The target was a transcription elongation factor from Flavobacteriaceae.

Target sequence: MVANKEELYHKCLETVNKQINKYQNEMDQIKESMENNDAHTDYDEDDSKGQLLGDFEKYAGYLDNSRKMKEKISKIDRKHYTEEIDFGSVIETSENYYFISAALGQITLEEGSTVYAISTDAPIYQEMKGKKAGESFKFNDKEHKILNVH

Starting minibinder sequence: SALAIILLYPLLAGKATEKDLANLRKYYGDDVLDMAMRLGDMIQNLDVPEEEIEAAYEKLAKKVSPKTAKSLRFFFKFLMNARRLQ

Structure prediction before any mutation:
């Protein structure tokens, strides 16, 4: 089988766990930076830390989003196959391979092929949802043929 | 504000070091420290109803400046979102 759903599942989890660790580390570094700047300023009235505060909140948002992605990926039934494209499907098209899981981008399998991890919110998924192998869909003025669905 | 991140968020997140506790006590005093520690414990205990956690949060928020309360509300929401996913 060209696409291994079990491998894709674990690589997506690995990817999101790395994102979670990265964002946690960024938040920790920003907090440390704020603490190091407190020698000359009143914590409550000091707007000079505004960029650090904004960055901390930004990474908290990214972390929240990554945790939601992990939750969704964890719910995928790795043993279940469907004929119709739905959440958890692995799709081979005339152009690319897709895994309907989360917006994680390009995943490279051990055998070297690439699969695009996309969410159910992705515009291209909205065009392929519910379709089967042998059907086609149009996206960005290009025709895509569905070759295989798992 | 930085106060929300440096002094309060670590307690609510269950990540406070002894340095964090000492700094919060020095800046806000024992009453706020006790409220923040209690709120952090409630967030970490999944058996506590969200309504009780919200009530404890509102009491703590009244003890800080409006600027700090605004930032703290963001991080409280962030922590409650994480809790709901458990």

All structures and binding changes described here were predicted by computation, not measured.

## Step 1: I6W

Computed binding went down sharply with I6W relative to the starting design, the first reference. In the binder's first helix, Ile6 had rested against target Met34 and Glu35. The variant could not be placed reliably on the target, suggesting that tryptophan's bulky ring did not fit there.

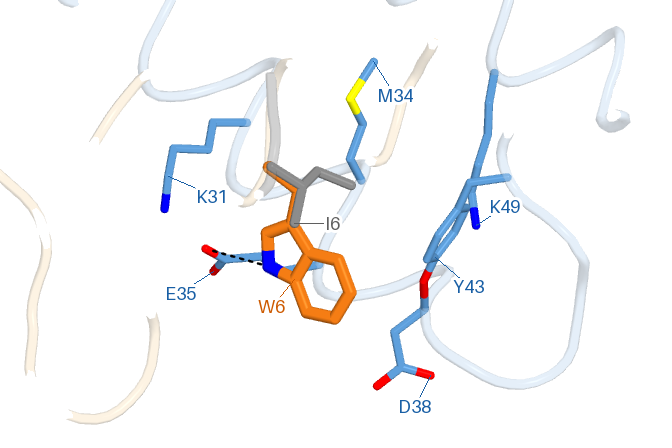
I6W, with the old side chain in gray, the new in orange, and target residues including Met34 and Glu35 in blue. These views use one predicted model apiece and draw its polar contacts as dashes; only those that persist from model to model count as bonds in the text.

## Step 2: I5W/I6K/F78W

The combination I5W/I6K/F78W ranked far below the reference. Binder Ile5 had touched target Met34, Leu53 and Phe56, while Phe78, in the binder's fifth helix, had met target Met27, Ala60, Leu63 and Asp64. No dependable complex emerged. Larger rings or the new charge at binder position 6 could have disrupted these mostly nonpolar contacts, but their effects were inseparable.

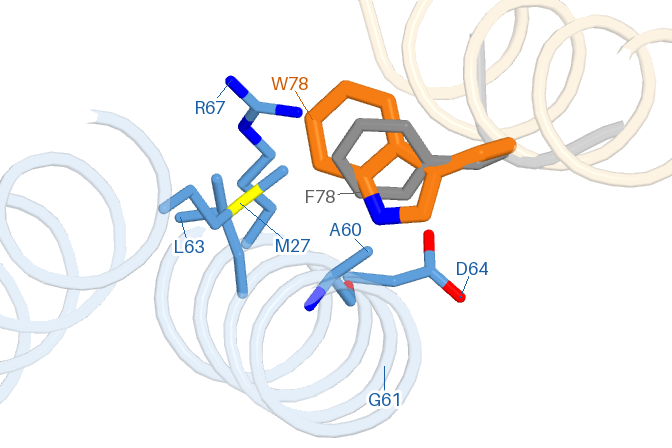
F78W near target Met27, Ala60, Leu63 and Asp64, with the variant overlaid on the earlier pose.

## Step 3: D20W

Predicted affinity decreased steeply with D20W. Asp20, in the binder's second helix, had formed a salt bridge with target Lys31, despite lying near the like-charged target Glu35. Tryptophan removed the charge and added bulk. Either might have mattered, as the variant's position on the target was uncertain.

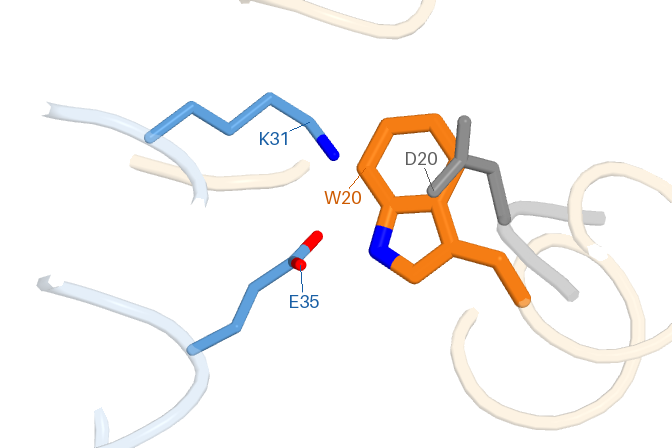
D20W beside target Lys31 and Glu35, with the variant overlaid on the earlier pose.

## Step 4: F75V

The F75V variant ranked about level with the reference and was not retained. Phe75, in the binder's fifth helix, had lain against target Phe56 and Glu57. The shorter valine made no persistent contact, and binder Phe78 lost touch with target Asp64. The ring at position 75 apparently contributed little on balance.

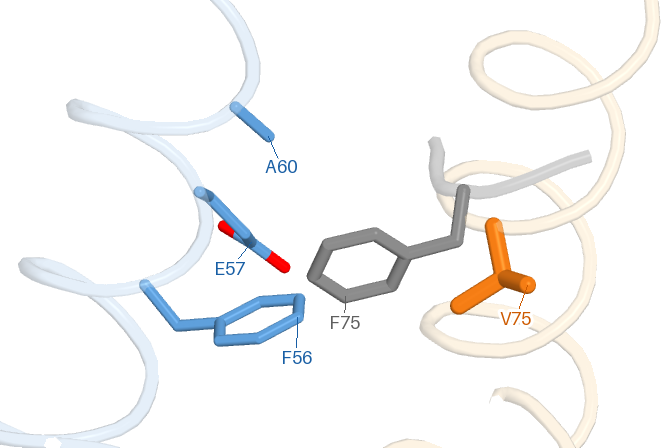
F75V near target Phe56, Glu57 and Ala60.

## Step 5: I6W/F78I/L85V

In silico, I6W/F78I/L85V greatly underperformed the reference. Leu85, near the end of the binder's fifth helix, had leaned on target Arg67, Lys68 and Glu71, whose long side chains offer nonpolar surface beneath their charged tips. The variant had no reliable binding geometry. Since I6W alone had caused a large drop, the other replacements could not be judged.

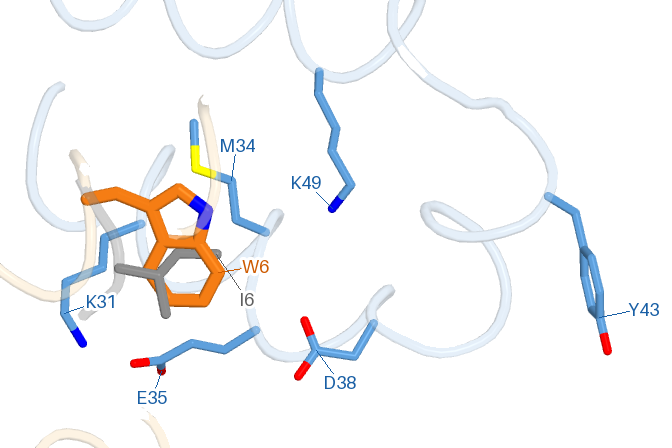
I6W among target residues including Met34, Glu35 and Tyr43.

## Step 6: I5M/K67R/F75D

With I5M/K67R/F75D, computed binding went far down. Lys67, in the binder's fifth helix, had paired with target Asp47, and arginine preserved its charge. Methionine made binder position 5 more flexible, while aspartate put a negative charge where Phe75 had faced target Phe56 and Glu57. Repulsion from that glutamate was plausible, but the complex was too uncertain to confirm it and no replacement was isolated.

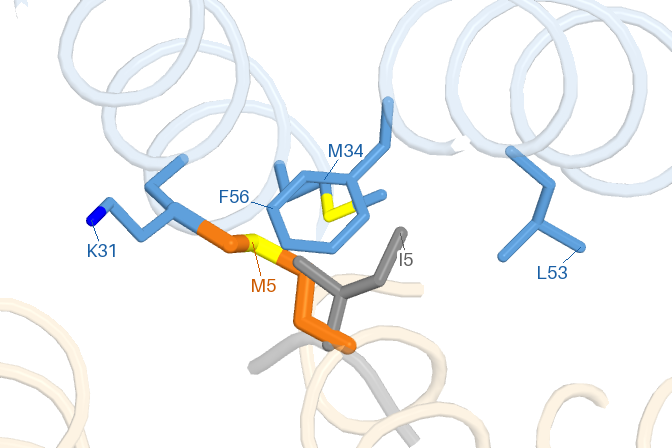
I5M near target Met34, Leu53 and Phe56.

## Step 7: D20E

The D20E variant ranked lower than the reference. Glutamate kept the charge with which binder Asp20 had engaged target Lys31, adding only a methylene group. Even so, no trustworthy placement was obtained, so the contacts left the decrease unexplained.

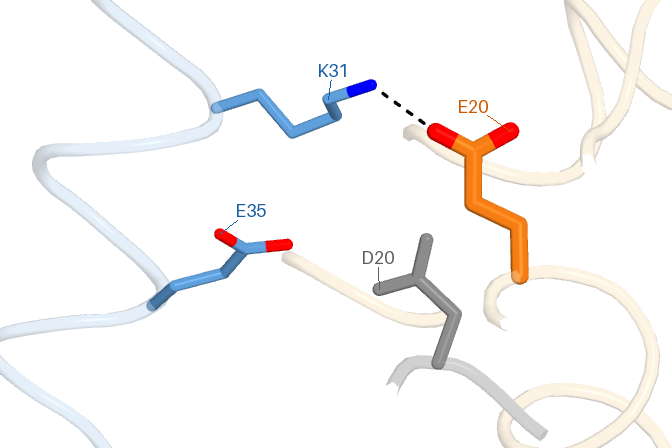
D20E beside target Lys31 and Glu35.

## Step 8: L3Y

Predicted affinity increased with L3Y, and this variant became the reference. Leu3, in the binder's first helix, had contacted target Tyr43 and Asp44. Tyrosine instead lay against target Met34 and Glu35 and formed a hydrogen bond to the glutamate.

The binder also shifted. Its Ser1 and Ala2 gained backbone hydrogen bonds to target Asp44, and Ala2 reached target Met34. Meanwhile, binder Ile5 left target Met34 and Phe56, and binder Phe78 left target Met27. The gain probably reflected both this new seating and tyrosine's ability to serve nonpolar and polar partners at once.

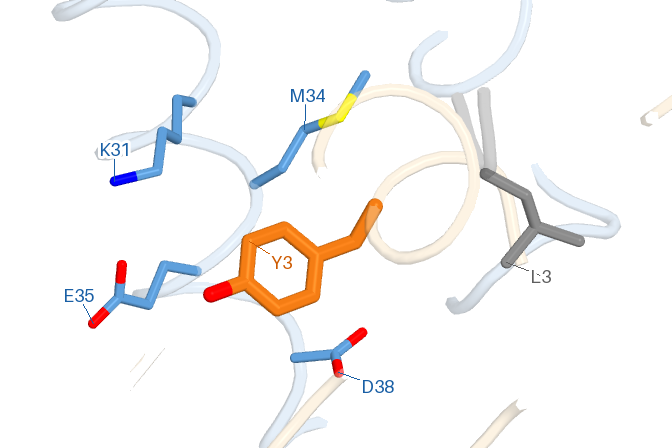
L3Y near target Met34, Glu35 and Asp38, with the old binder overlaid on the new pose.

## Step 9: D20L/S71A/F78L

The combination D20L/S71A/F78L outperformed the reference in silico and was carried forward. Binder Leu20 gave up the salt bridge to target Lys31 and found no lasting partner. In the binder's fifth helix, Ser71 had been hydrogen-bonded to target Glu57, which Ala71 only grazed. Binder Leu78 kept contact with target Ala60 and Asp64 but not Gly61.

These losses did not explain the gain. Alanine's preference for helices or a better fit of leucine might have helped, but no single replacement could be credited.

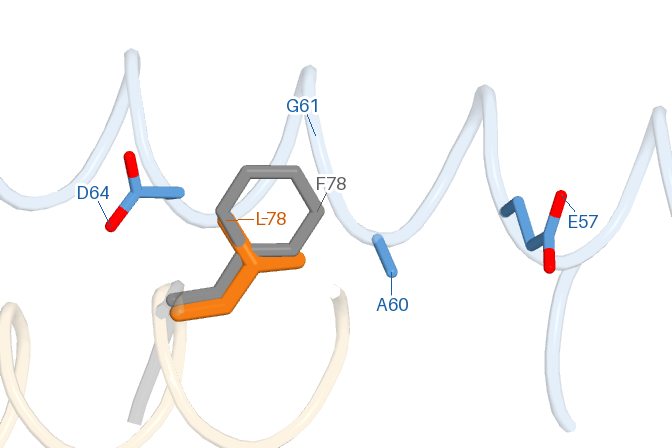
F78L near target Ala60, Gly61 and Asp64.

## Step 10: L7A/L78I/A82Q

Computed binding went down heavily with L7A/L78I/A82Q. In the binder's first helix, Leu7 had touched target Lys31, whereas Ala7 met target Met34. In its fifth helix, Ile78 retained target Ala60 and Asp64, and Gln82 formed a hydrogen bond to target Arg67, which alanine had scarcely reached.

The binder moved, bringing its Ile6 to target Leu52 and its Pro10 to target Lys31. However, target Glu35 lost its packing with binder Tyr3 and its salt bridge with binder Lys19, and binder Leu85 left target Lys68. The rearrangement seemingly cost more than the new contacts returned.

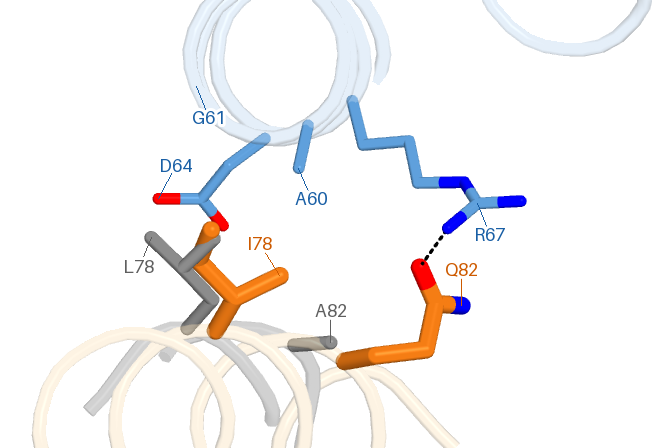
L78I and A82Q near target Ala60, Asp64 and Arg67.

## Step 11: L20D

The L20D variant ranked higher and became the reference. Where leucine had lacked a steady partner, binder Asp20 again formed a salt bridge with target Lys31, and binder Ser1 also settled against target Asp44. The attraction apparently outweighed any repulsion from target Glu35. This reversal implied that the gain in step 9 had come from the S71A/F78L pair, in spite of D20L.

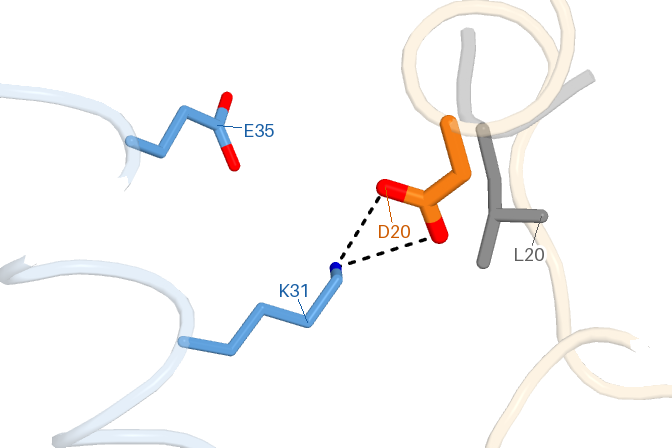
L20D beside target Lys31 and Glu35.

## Step 12: F75Y

Predicted affinity decreased with F75Y. Binder Tyr75 stayed against target Phe56 but lost target Glu57. Packing also lapsed between binder Ser1 and target Asp44, and between binder Asn81 and target Asp64. Because valine had earlier shed the ring's contacts without penalty, the cost more likely lay in accommodating the polar hydroxyl group.

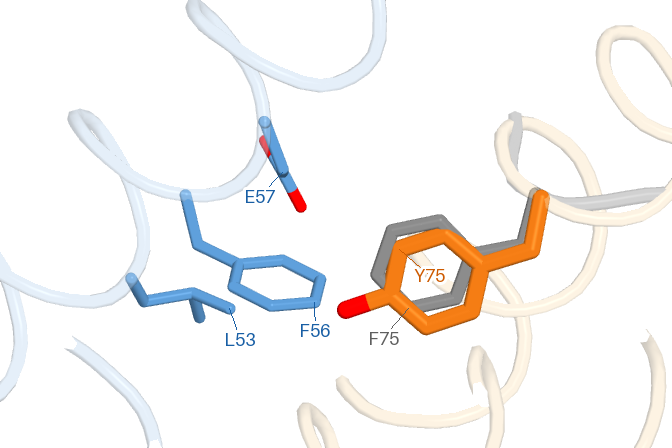
F75Y near target Leu53, Phe56 and Glu57.

## Step 13: A82E

A82E left computed binding essentially unchanged, and the reference stood. Binder Ala82 had only brushed target Arg67, whereas glutamate lay along it and formed a salt bridge. Elsewhere, binder Tyr3 lost its hydrogen bond to target Glu35, and binder Ser1 its packing with target Asp44. These changes may have cancelled out.

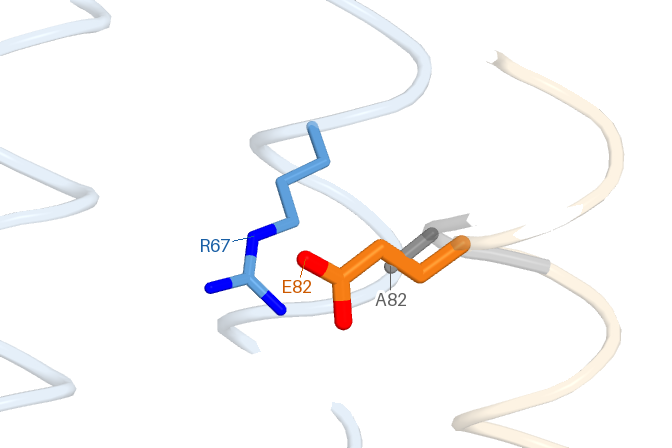
A82E beside target Arg67.

## Step 14: D20E

Tried on the current reference, D20E ranked about the same and was not adopted. Binder Glu20 kept the salt bridge and also rested against target Lys31, still near target Glu35, while binder Ser1 lost its packing with target Asp44. The contrast with step 7 suggested that tolerance for the longer acid depended on the rest of the binder.

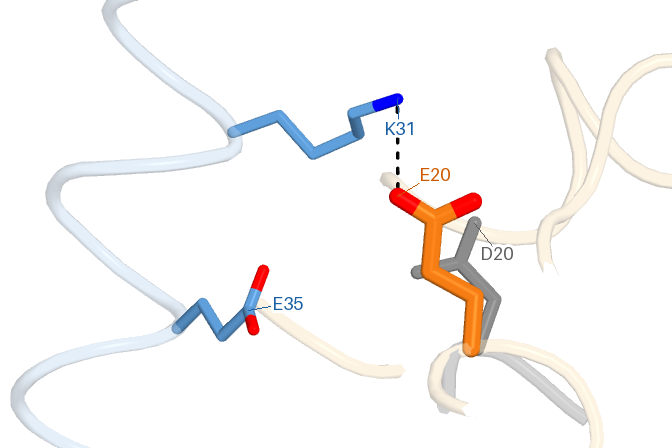
D20E with target Lys31 and Glu35.

## Step 15: Y9W

Predicted affinity held steady with Y9W, so the reference was kept. Tyr9, in the binder's first helix, had contacted target Met27 and Phe56, and tryptophan extended to target Ala60 as well. Binder Pro10 and Ala82 gained contact with target Lys31 and Arg67, respectively, while binder Ser1 and Asn81 lost their packing. The larger ring evidently fitted without net benefit.

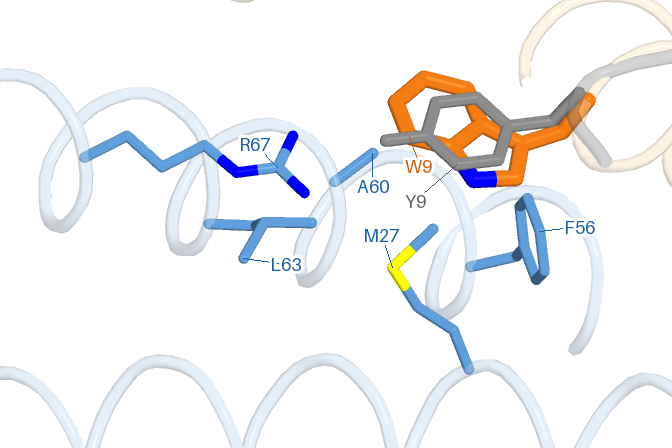
Y9W near target Met27, Phe56 and Ala60.

## Step 16: L78S

L78S underperformed the reference by a wide margin in silico. Binder Leu78 had covered target Ala60 and Asp64, and serine exchanged this packing for a hydrogen bond to target Arg67. Binder Ser1 and Asn81 lost their packing too, but that had happened without a net penalty in step 15. The missing nonpolar bulk at position 78 was therefore the likelier cause.

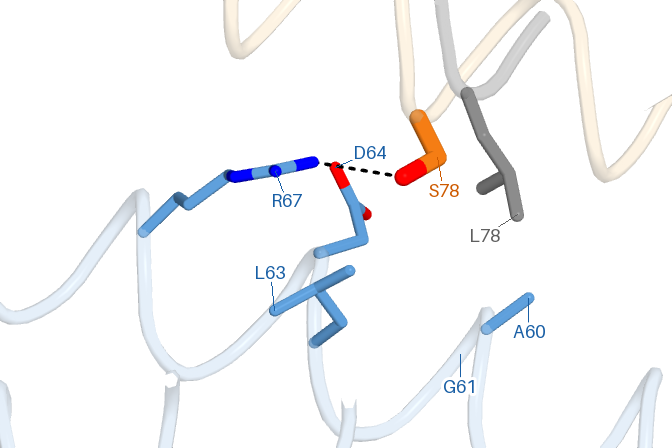
L78S near target Ala60, Asp64 and Arg67.

## Step 17: F74K

Computed binding went down with F74K. Phe74, in the binder's fifth helix, had rested on target Glu57. Lysine kept that contact and added a salt bridge, while binder Ser1 and Asn81 again lost their packing. Charged groups must shed water to pair, so the bridge may have been worth less than the ring's broad surface.

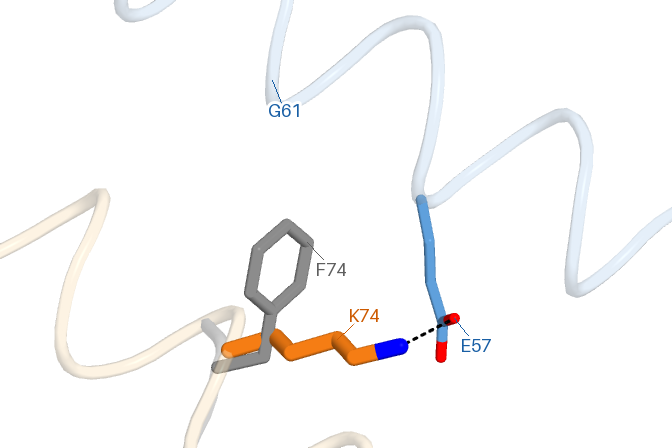
F74K near target Glu57 and Gly61.

## What the predictions favored

The best design was the reference from step 11, which carried L3Y/S71A/F78L and ranked far higher than the start.

Final sequence: SAYAIILLYPLLAGKATEKDLANLRKYYGDDVLDMAMRLGDMIQNLDVPEEEIEAAYEKLAKKVSPKTAKALRFFFKLLMNARRLQ

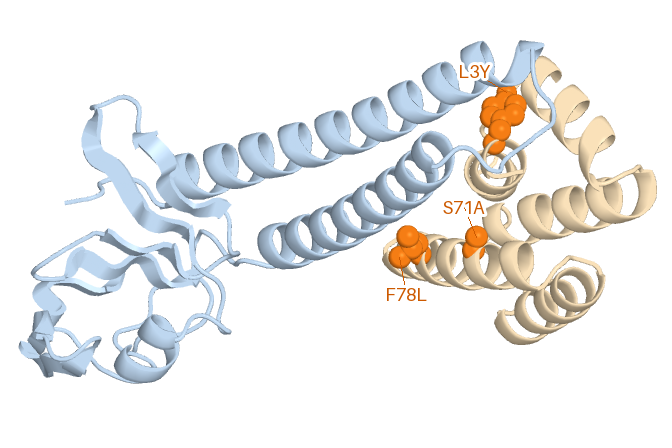
The final complex, with the target in pale blue, the binder in pale orange, and the L3Y/S71A/F78L side chains as orange spheres.

In the binder's first helix, the predictions favored tyrosine at position 3, lying against target Met34, Glu35 and Asp38 and hydrogen-bonded to Glu35. Nearby, binder Ala2, Ile5, Ile6, Leu7 and Tyr9 covered the largely nonpolar surface of target Met27, Lys31, Met34, Leu53 and Phe56, with either tyrosine or tryptophan acceptable at position 9. The second helix supplied complementary charges: an acid at position 20, most dependably aspartate, for target Lys31, and Lys19 for target Glu35.

In the binder's fifth helix, the favored pattern was Leu78 against target Ala60 and Asp64, accompanied by Ala71, with phenylalanine at 74 and a nonpolar residue at 75. Binder Asn81 and Leu85 extended the interface along target Asp64, Arg67, Lys68 and Glu71.

The predictions argued against tryptophan at binder positions 6 and 20, leucine at 20, lysine at 74, tyrosine at 75 and serine at 78. New salt bridges or hydrogen bonds to target Glu57 or Arg67 never came with higher predicted affinity, so preserving nonpolar packing was the better-supported choice along the fifth helix.